Engineer: The target is adenylate kinase from Actinomycetes, and the binder is a small designed protein built from helices.
Target sequence: MMKRIAILGRGGAGKSTLASYLATRYKLPVFELDQYFWDEDLTPTPVDQWNIIHQQIISEPEWIIDGDLGVYDTKLLERLKAADTVILLDFSARVCSMRALRRSPENLEFWKWILRYRRDSLPRIMAACAHPEVQAHIYRFCAPAELDNFLENLR
Starting binder: ESRRERRERRAAERFVDAFMKAAERSIDDLDPEDLEFLREVFQDALSDPELLRRWFQFYASNPGSDHRASREYREEFRRLYEEFAR

Co-folded model of the target and the binder:
């Protein structure tokens, strides 16, 4: 049953669009990690403060958590342990880049993240999904058509 | 291809060249395949002049880092943007 959904994927994958769709469909609150983790200067929230914020979010009975903090994601495993559903948008760098380019300008660190996602982020996500204490249903979509088909078949 | 379209295409090519130079200097560990990929994607998307203008504006004013390397390529983007916006 989809009550606590973690949505992961590189920039440009469409996580926020999916989060908004599921939130409307299932009447779930959305928490976008970037709005909590980064300050206005793109500086990470201090670790102690981040631990408190993160714990407060995942302690709610229902949520959609939209976000992938990459190498900064120190609470990834804890978040996945609390989820009942994990959706990984593992779309190609080309798909994500084309979507990001058409949406808005991004700095060079963003493009490094897109290019390095399969090397730097994906192994950490897959390892966390495989952890024995993660009981969530894991959905990994490698192309937008796979996601579209999944959404068409939702009750 | 009209005279305006040719000017816009050339401006896009110059943006992409400057972007690739900045990426190569600012992003460690980029291999030639990553560079070719970025060039192809940017060249395709920035054939749209309105999108090109938004990207020029962004990189001319605030390309990210405040470090010395960032200031050097910001000046190049500013010069190219002034030429494009004429």
């Amino acid at each position: 049953m989809m009550k606590r959904i973690a949505i992961l994927g590189r920039g440009g994958a469409g996580k926020s669009t999916l989060a908004s769709y599921l939130a409307t469909r299932y009447k779930l609150p959305v928490f976008e990690l970037d709005q909590y983790f980064w300050d206005e200067d793109l500086t990470p929230t201090p670790v102690d403060q981040w631990n408190i914020i993160h714990q407060q979010i995942i302690s709610e009975p229902e949520w959609i958590i939209d976000g992938d903090l990459g190498v900064y994601d120190t609470k990834l495993l804890e978040r996945l342990k609390a989820a009942d559903t994990v959706i990984l948008l593992d779309f190609s760098a080309r798909v994500c880049s084309m979507r990001a380019l058409r949406r808005s300008p991004e700095n060079l660190e963003f493009w490094k993240w897109i290019l390095r996602y399969r090397r730097d982020s994906l192994p950490r996500i897959m390892a966390a999904c495989a952890h024995p204490e993660v009981q969530a249903h894991i959905y990994r979509f490698c192309a937008p058509a796979e996601l579209d088909n999944f959404l068409e078949n939702l009750r | 291809e009209s005279r305006r379209e040719r000017r816009e295409r050339r401006a896009a090519e110059r943006f992409v060249d400057a972007f690739m130079k900045a990426a190569e200097r600012s992003i460690d560990d980029l291999d030639p395949e990553d560079l070719e990929f970025l060039r192809e994607v940017f060249q395709d998307a920035l054939s749209d002049p309105e999108l090109l203008r938004r990207w020029f504006q962004f990189y001319a004013s605030n390309p990210g880092s405040d470090h010395r390397a960032s200031r050097e390529y910001r000046e190049e983007f500013r010069r190219l943007y002034e030429e494009f916006a004429r």

Analyst: One caution covers everything below: the structures and the binding effects are computed, and however plausible they look, none has been measured.

Engineer: The first trial is D31E + L51F. D31 sits in the binder's loop after helix 1 and has no steady contact with the target. L51, on helix 3, packs against the target's L101 and R102. Is this pair a neutral change as far as binding goes?

Analyst: No, it's predicted to be detrimental. E31 only grazes the target's R119, and F51 keeps R102 but loses L101. Perhaps the larger, flatter ring suits this spot less well than leucine, though the trial can't separate the two mutations. The starting design remains the incumbent.

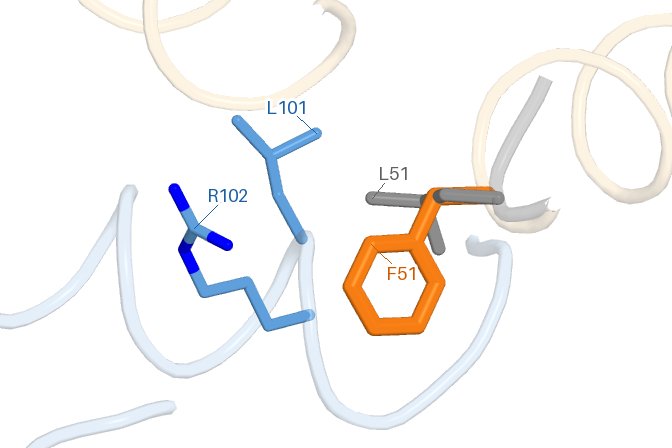
Close-up of L51F with the target's L101 and R102; the old side chain is gray, the new one orange and the target's residues blue. The close-ups each come from a single predicted structure, whose polar contacts are dashed; the description keeps to bonds found in a majority of the models.

Engineer: Next is A23L + I27F. A23, on helix 1, makes only slight contact with the target's L108. I27, in the loop that follows, packs on L108 and K112. If both were made, would binding to the target suffer?

Analyst: No, binding is predicted to improve. L23 now packs properly on the target's L108, and F27 covers L108, E109 and K112. Nearby, the binder's D29 gains salt bridges to the target's K112 and R116, and L30 packs on R116, while V41 loses L101. A likely reason is that more nonpolar surface now covers L108, but the credit belongs to the pair. Both mutations carry forward into the new incumbent.

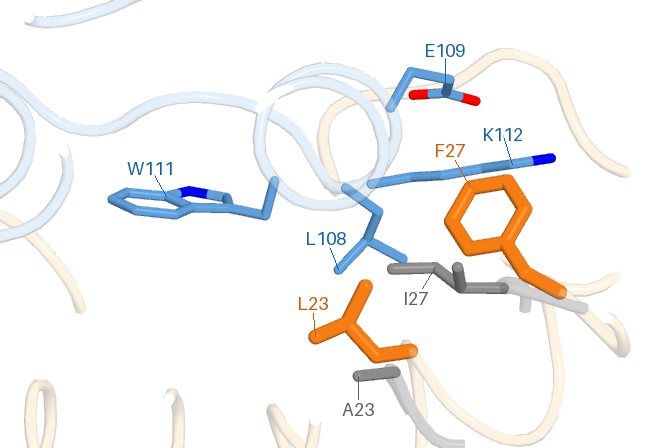
Close-up of A23L and I27F with the target's L108, E109, W111 and K112.

Engineer: I was wondering whether you might tell me if F27I + L51I makes this a weaker binder of the target. F27 has the contacts you just described, and L51 still packs on the target's L101 and R102.

Analyst: Yes, a weaker binder, by prediction. I27 holds on to K112 alone, and I51 to R102 alone. The binder's D29 loses its salt bridge to K112, and L30 moves from R116 to L115. Isoleucine probably offers less surface than phenylalanine at 27, but the change at 51 may share the blame. The incumbent stays.

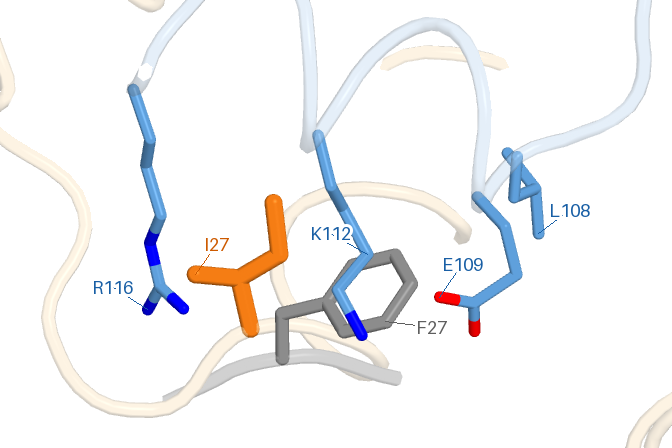
Close-up of F27I with the target's L108, E109, K112 and R116.

Engineer: Now a single mutation, F37L. F37 is on helix 2 and packs on the target's A93, R94 and L115. So if I introduce it, does binding go down?

Analyst: No, the prediction is that it goes up. That is a surprise from the contacts, since L37 packs only on R94. Elsewhere, the binder's D44 now reaches the target's M98, while D29 loses its salt bridge to K112. These shifts don't explain the gain. Still, F37L is the only change here, so the improvement is its own, and it joins the incumbent.

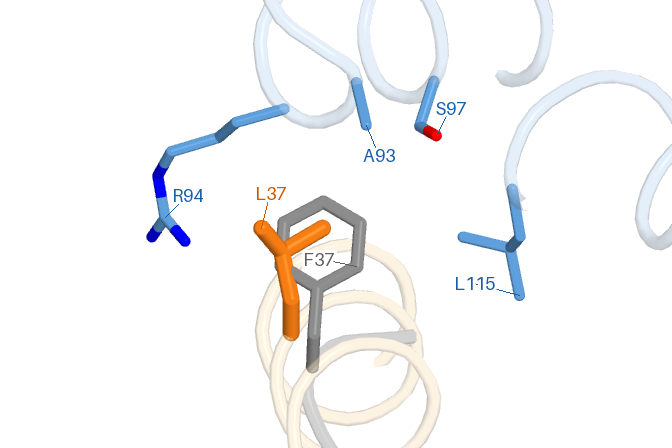
Close-up of F37L with the target's A93, R94, S97 and L115.

Engineer: Then D44E + W55N. D44, on helix 2, packs on the target's M98. W55, on helix 3, packs on L101, P105 and W111, and its side chain hydrogen-bonds to the backbone of L101. Does the pair strengthen or weaken the complex with the target?

Analyst: It is predicted to strengthen it. E44 keeps M98 and adds a salt bridge to the target's R102, whereas N55 retains only P105. The binder's D29 regains its salt bridge to K112, and also packs on R116 and hydrogen-bonds to it through its own backbone. L51 loses L101. The new charge pairing at 44 may help outweigh the lost tryptophan contacts, but neither mutation is tested alone. Both carry forward.

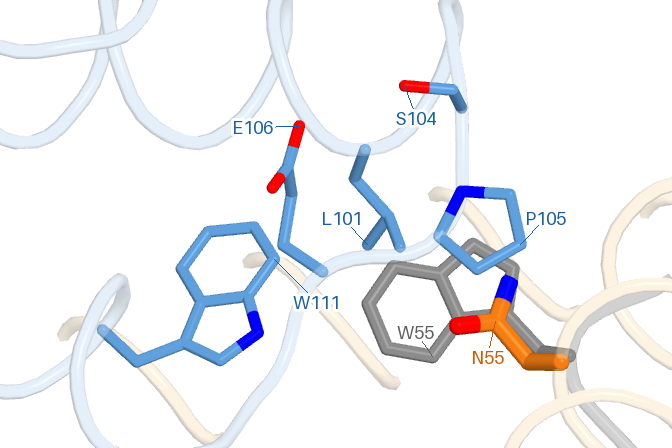
Close-up of W55N with the target's L101, S104, P105, E106 and W111.

Engineer: V41 is on helix 2, facing the target's R94, S97 and M98. Is V41F a neutral change as far as binding goes?

Analyst: No, it's expected to be detrimental, even though F41 keeps those contacts and adds L101. The binder's E44 gains a salt bridge to R94 and L51 regains L101, but L37 loses A93 and R94, and D29 no longer packs on R116. My inference is that the bulkier ring disturbs its neighbors more than its extra contact repays. The incumbent keeps V41.

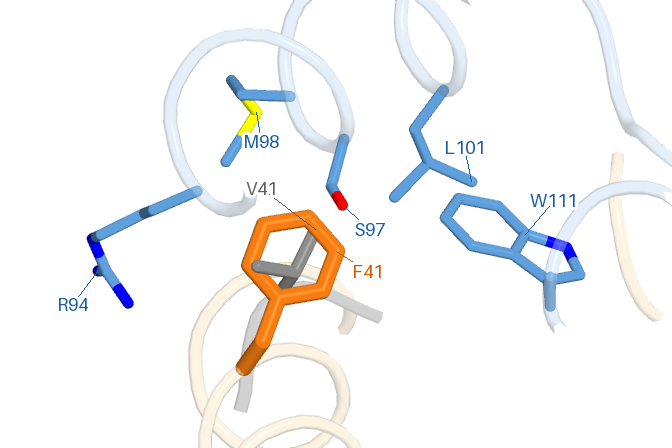
Close-up of V41F with the target's R94, S97, M98, L101 and W111.

Engineer: What about S65T + D66M? Both residues lie in the loop after helix 3, and neither has a steady contact with the target. If they were made, would binding suffer?

Analyst: No, it is predicted to hold steady. T65 lightly touches the target's L42, and M66 packs on it. L42 lies away from the helices that carry most of this interface, so a little nonpolar contact there may simply count for little. The incumbent is unchanged.

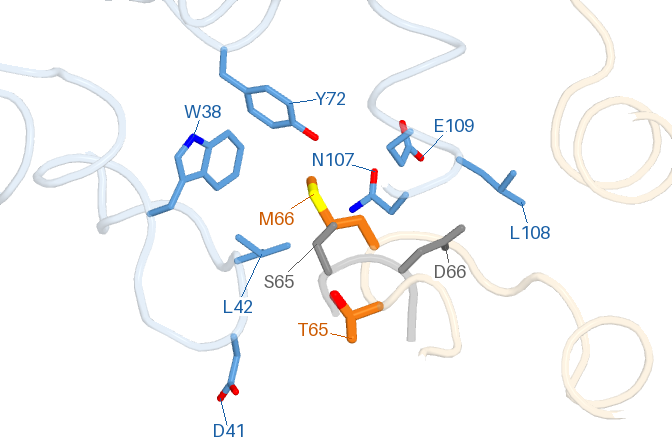
Close-up of S65T and D66M with the target's W38, D41, L42, Y72, N107, L108 and E109.

Engineer: Back to helix 1, where L23 packs on the target's L108. I was wondering whether you might tell me if L23W makes this a weaker binder of the target.

Analyst: Yes, weaker, according to the model. W23 does reach further, packing on L108, W111 and K112. But the binder's D29 loses both its backbone hydrogen bond to R116 and its packing there, and L30 loses K112. Tryptophan's size probably costs the neighboring loop more than it gains. L23 stays in the incumbent.

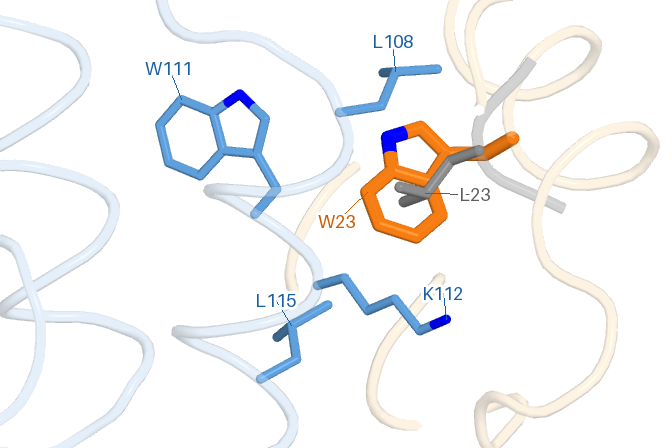
Close-up of L23W with the target's L108, W111, K112 and L115.

Engineer: Next, E40P + L46F, both on helix 2. E40 forms a salt bridge with the target's R94, and L46 only brushes L101. So if I introduce them, does binding go down?

Analyst: Yes, it drops, by prediction. P40 has no steady contact with the target, so the salt bridge is gone. F46 does pack on L101, and the binder's L23 gains W111, but D34 loses L115 and L37 loses A93 and R94. Proline tends to disrupt a helix, which could account for the losses along this one, though L46F can't be cleared. The incumbent stands.

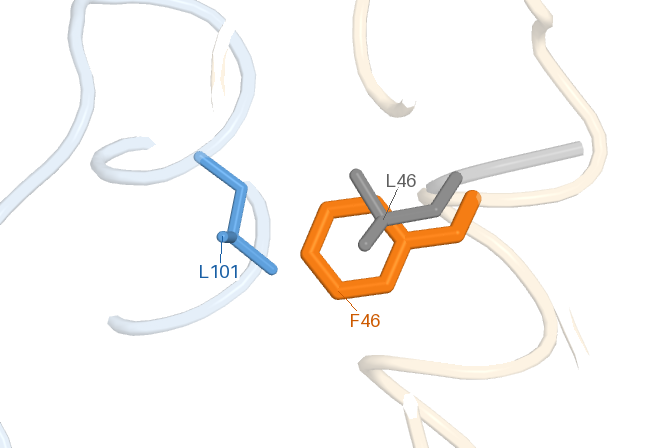
Close-up of L46F with the target's L101.

Engineer: Then a gentler swap at the same position: E40T + R54L. E40 has its salt bridge to the target's R94, while R54, on helix 3, lies lightly against R102, R103 and P105. Does this strengthen or weaken the complex with the target?

Analyst: Neither, as far as the predictions show. T40 replaces the salt bridge with a hydrogen bond to R94, and L54 keeps only a light touch on P105. The binder's L30 loses K112, and D34 loses its salt bridge to R119. Threonine is still polar, which may be enough for it to partner R94. The incumbent is unchanged.

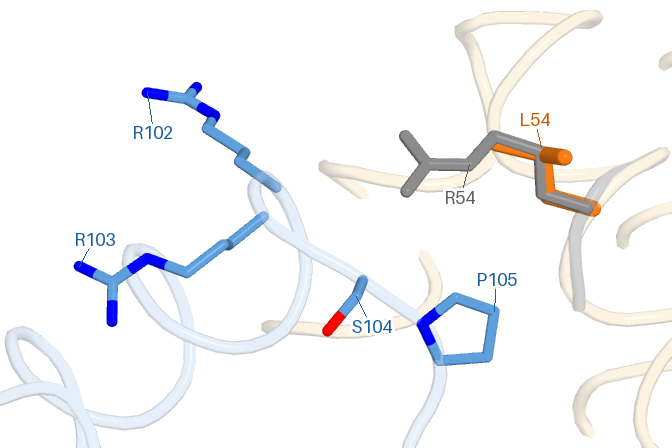
Close-up of R54L with the target's R102, R103, S104 and P105.

Engineer: D34, on helix 2, packs on the target's L115 and forms a salt bridge with R119. D66, in the later loop, has no steady contact. Is D34S + D66N a neutral change as far as binding goes?

Analyst: Yes, it's predicted to be neutral. S34 still packs on L115 but, having no charge, gives up the salt bridge to R119. N66 remains without a steady contact. That salt bridge may therefore contribute little overall. The incumbent stays.

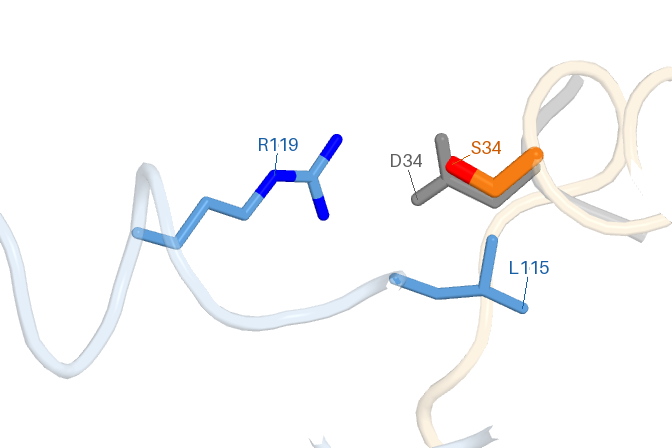
Close-up of D34S with the target's L115 and R119.

Engineer: A22, on helix 1, makes slight contact with the target's L108. If A22Y were made, would binding to the target suffer?

Analyst: No, it is expected to hold steady. Y22 packs on L108, yet the prediction doesn't improve. Perhaps L108 is already well covered by the binder's other nonpolar side chains. The incumbent keeps A22.

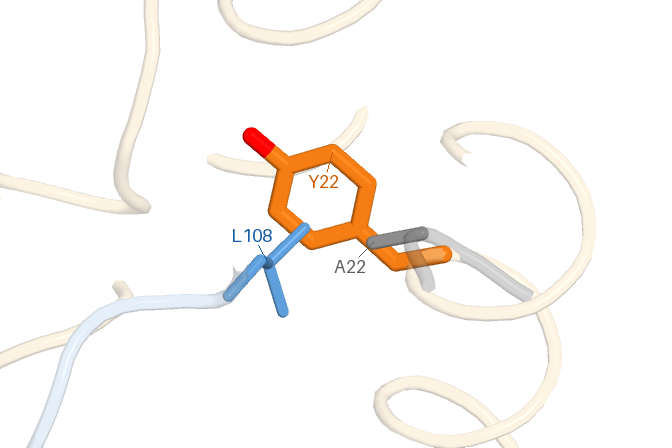
Close-up of A22Y with the target's L108.

Engineer: R54 comes up again, this time alone, with its light contacts to the target's R102, R103 and P105. I was wondering whether you might tell me if R54M makes this a weaker binder of the target.

Analyst: Not weaker, just equivalent, by prediction. M54 gives up the arginines and packs on P105. Moving a positive charge away from the target's own arginines might have been expected to help, but no gain appears. The incumbent is unchanged.

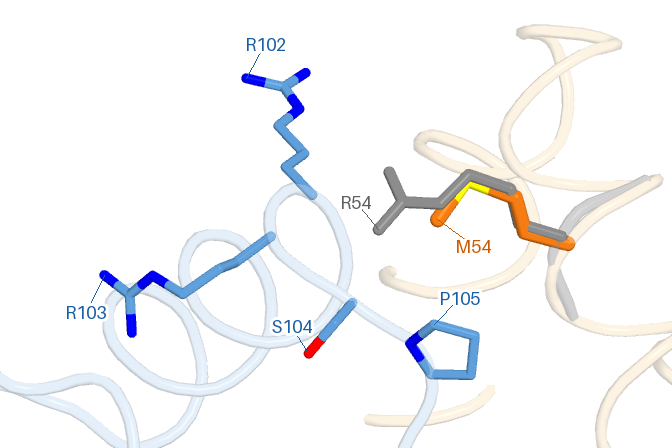
Close-up of R54M with the target's R102, R103, S104 and P105.

Engineer: And R54Q + F58Y, both on helix 3? R54 is as before, and F58 packs on the target's P105, E106 and N107. So if I introduce them, does binding go down?

Analyst: No, the prediction holds steady. Q54 packs on P105. Y58 keeps all of F58's contacts, and its side chain adds a hydrogen bond to the backbone of N107. The ring probably matters more here than the added hydroxyl. The incumbent stays.

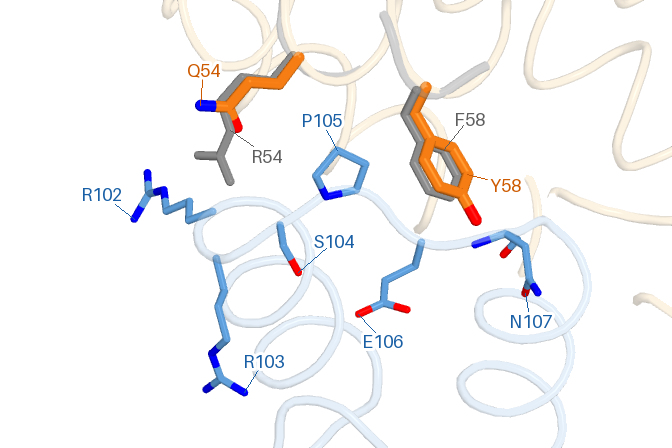
Close-up of R54Q and F58Y with the target's R102, R103, S104, P105, E106 and N107.

Engineer: Now D31L + R54A. In the incumbent, D31 forms a salt bridge with the target's R119, and R54 has its usual light contacts. Does the pair strengthen or weaken the complex with the target?

Analyst: It is predicted to do neither. L31 packs on R119 in place of the salt bridge, and A54 packs on P105. Nonpolar contact with the arginine may stand in for the lost charge pairing. The incumbent stays as it was.

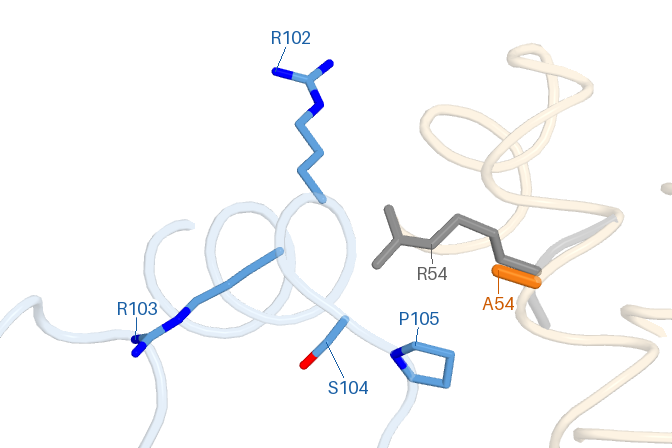
Close-up of R54A with the target's R102, R103, S104 and P105.

Engineer: Which design is best overall, then?

Analyst: The incumbent from the D44E + W55N trial, which also carries A23L, I27F and F37L. It is predicted to bind far better than the starting design, and its modelled interface is confident.
Final binder: ESRRERRERRAAERFVDAFMKALERSFDDLDPEDLELLREVFQEALSDPELLRRNFQFYASNPGSDHRASREYREEFRRLYEEFAR

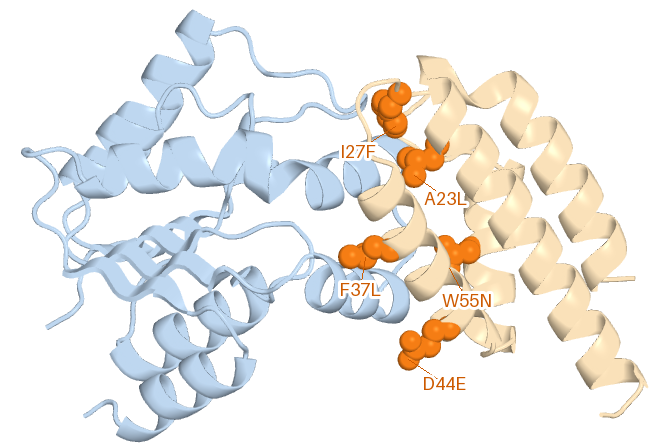
The whole final complex, with the target pale blue, the binder pale orange and the side chains that differ from the start shown as orange spheres.

Engineer: What does this target want from a binder?

Analyst: The predictions favor a nonpolar core ringed by acidic side chains. At the target's L108, they favor leucine at 23, where tryptophan does worse, and phenylalanine at 27, though both gained their places together and the return to isoleucine at 27 was paired with L51I. F19, L38, F42 and A45 add nonpolar contacts but are never varied. On helix 2, leucine beats phenylalanine at 37 and valine beats it at 41, each tested alone. At 51, leucine looks safest, since phenylalanine and isoleucine both appear in losing pairs.

The target's face is rich in lysine and arginine, which suits D29, D31, D34, E40 and E44. Yet no single salt bridge is shown to be essential: D31L, D34S and E40T each sit in a neutral pair. E44 arrived with N55, so their separate worth is unknown. Near the target's P105 to N107, an aromatic residue at 58 fits, with or without a hydroxyl, and Y59 hydrogen-bonds to the backbone of E106. Position 54 tolerates many side chains, so it is a poor place to look for gains.

What to avoid is bulk added for its own sake, as at 23 and 41, and probably proline within helix 2. More contact at one residue is not enough if its neighbors lose theirs.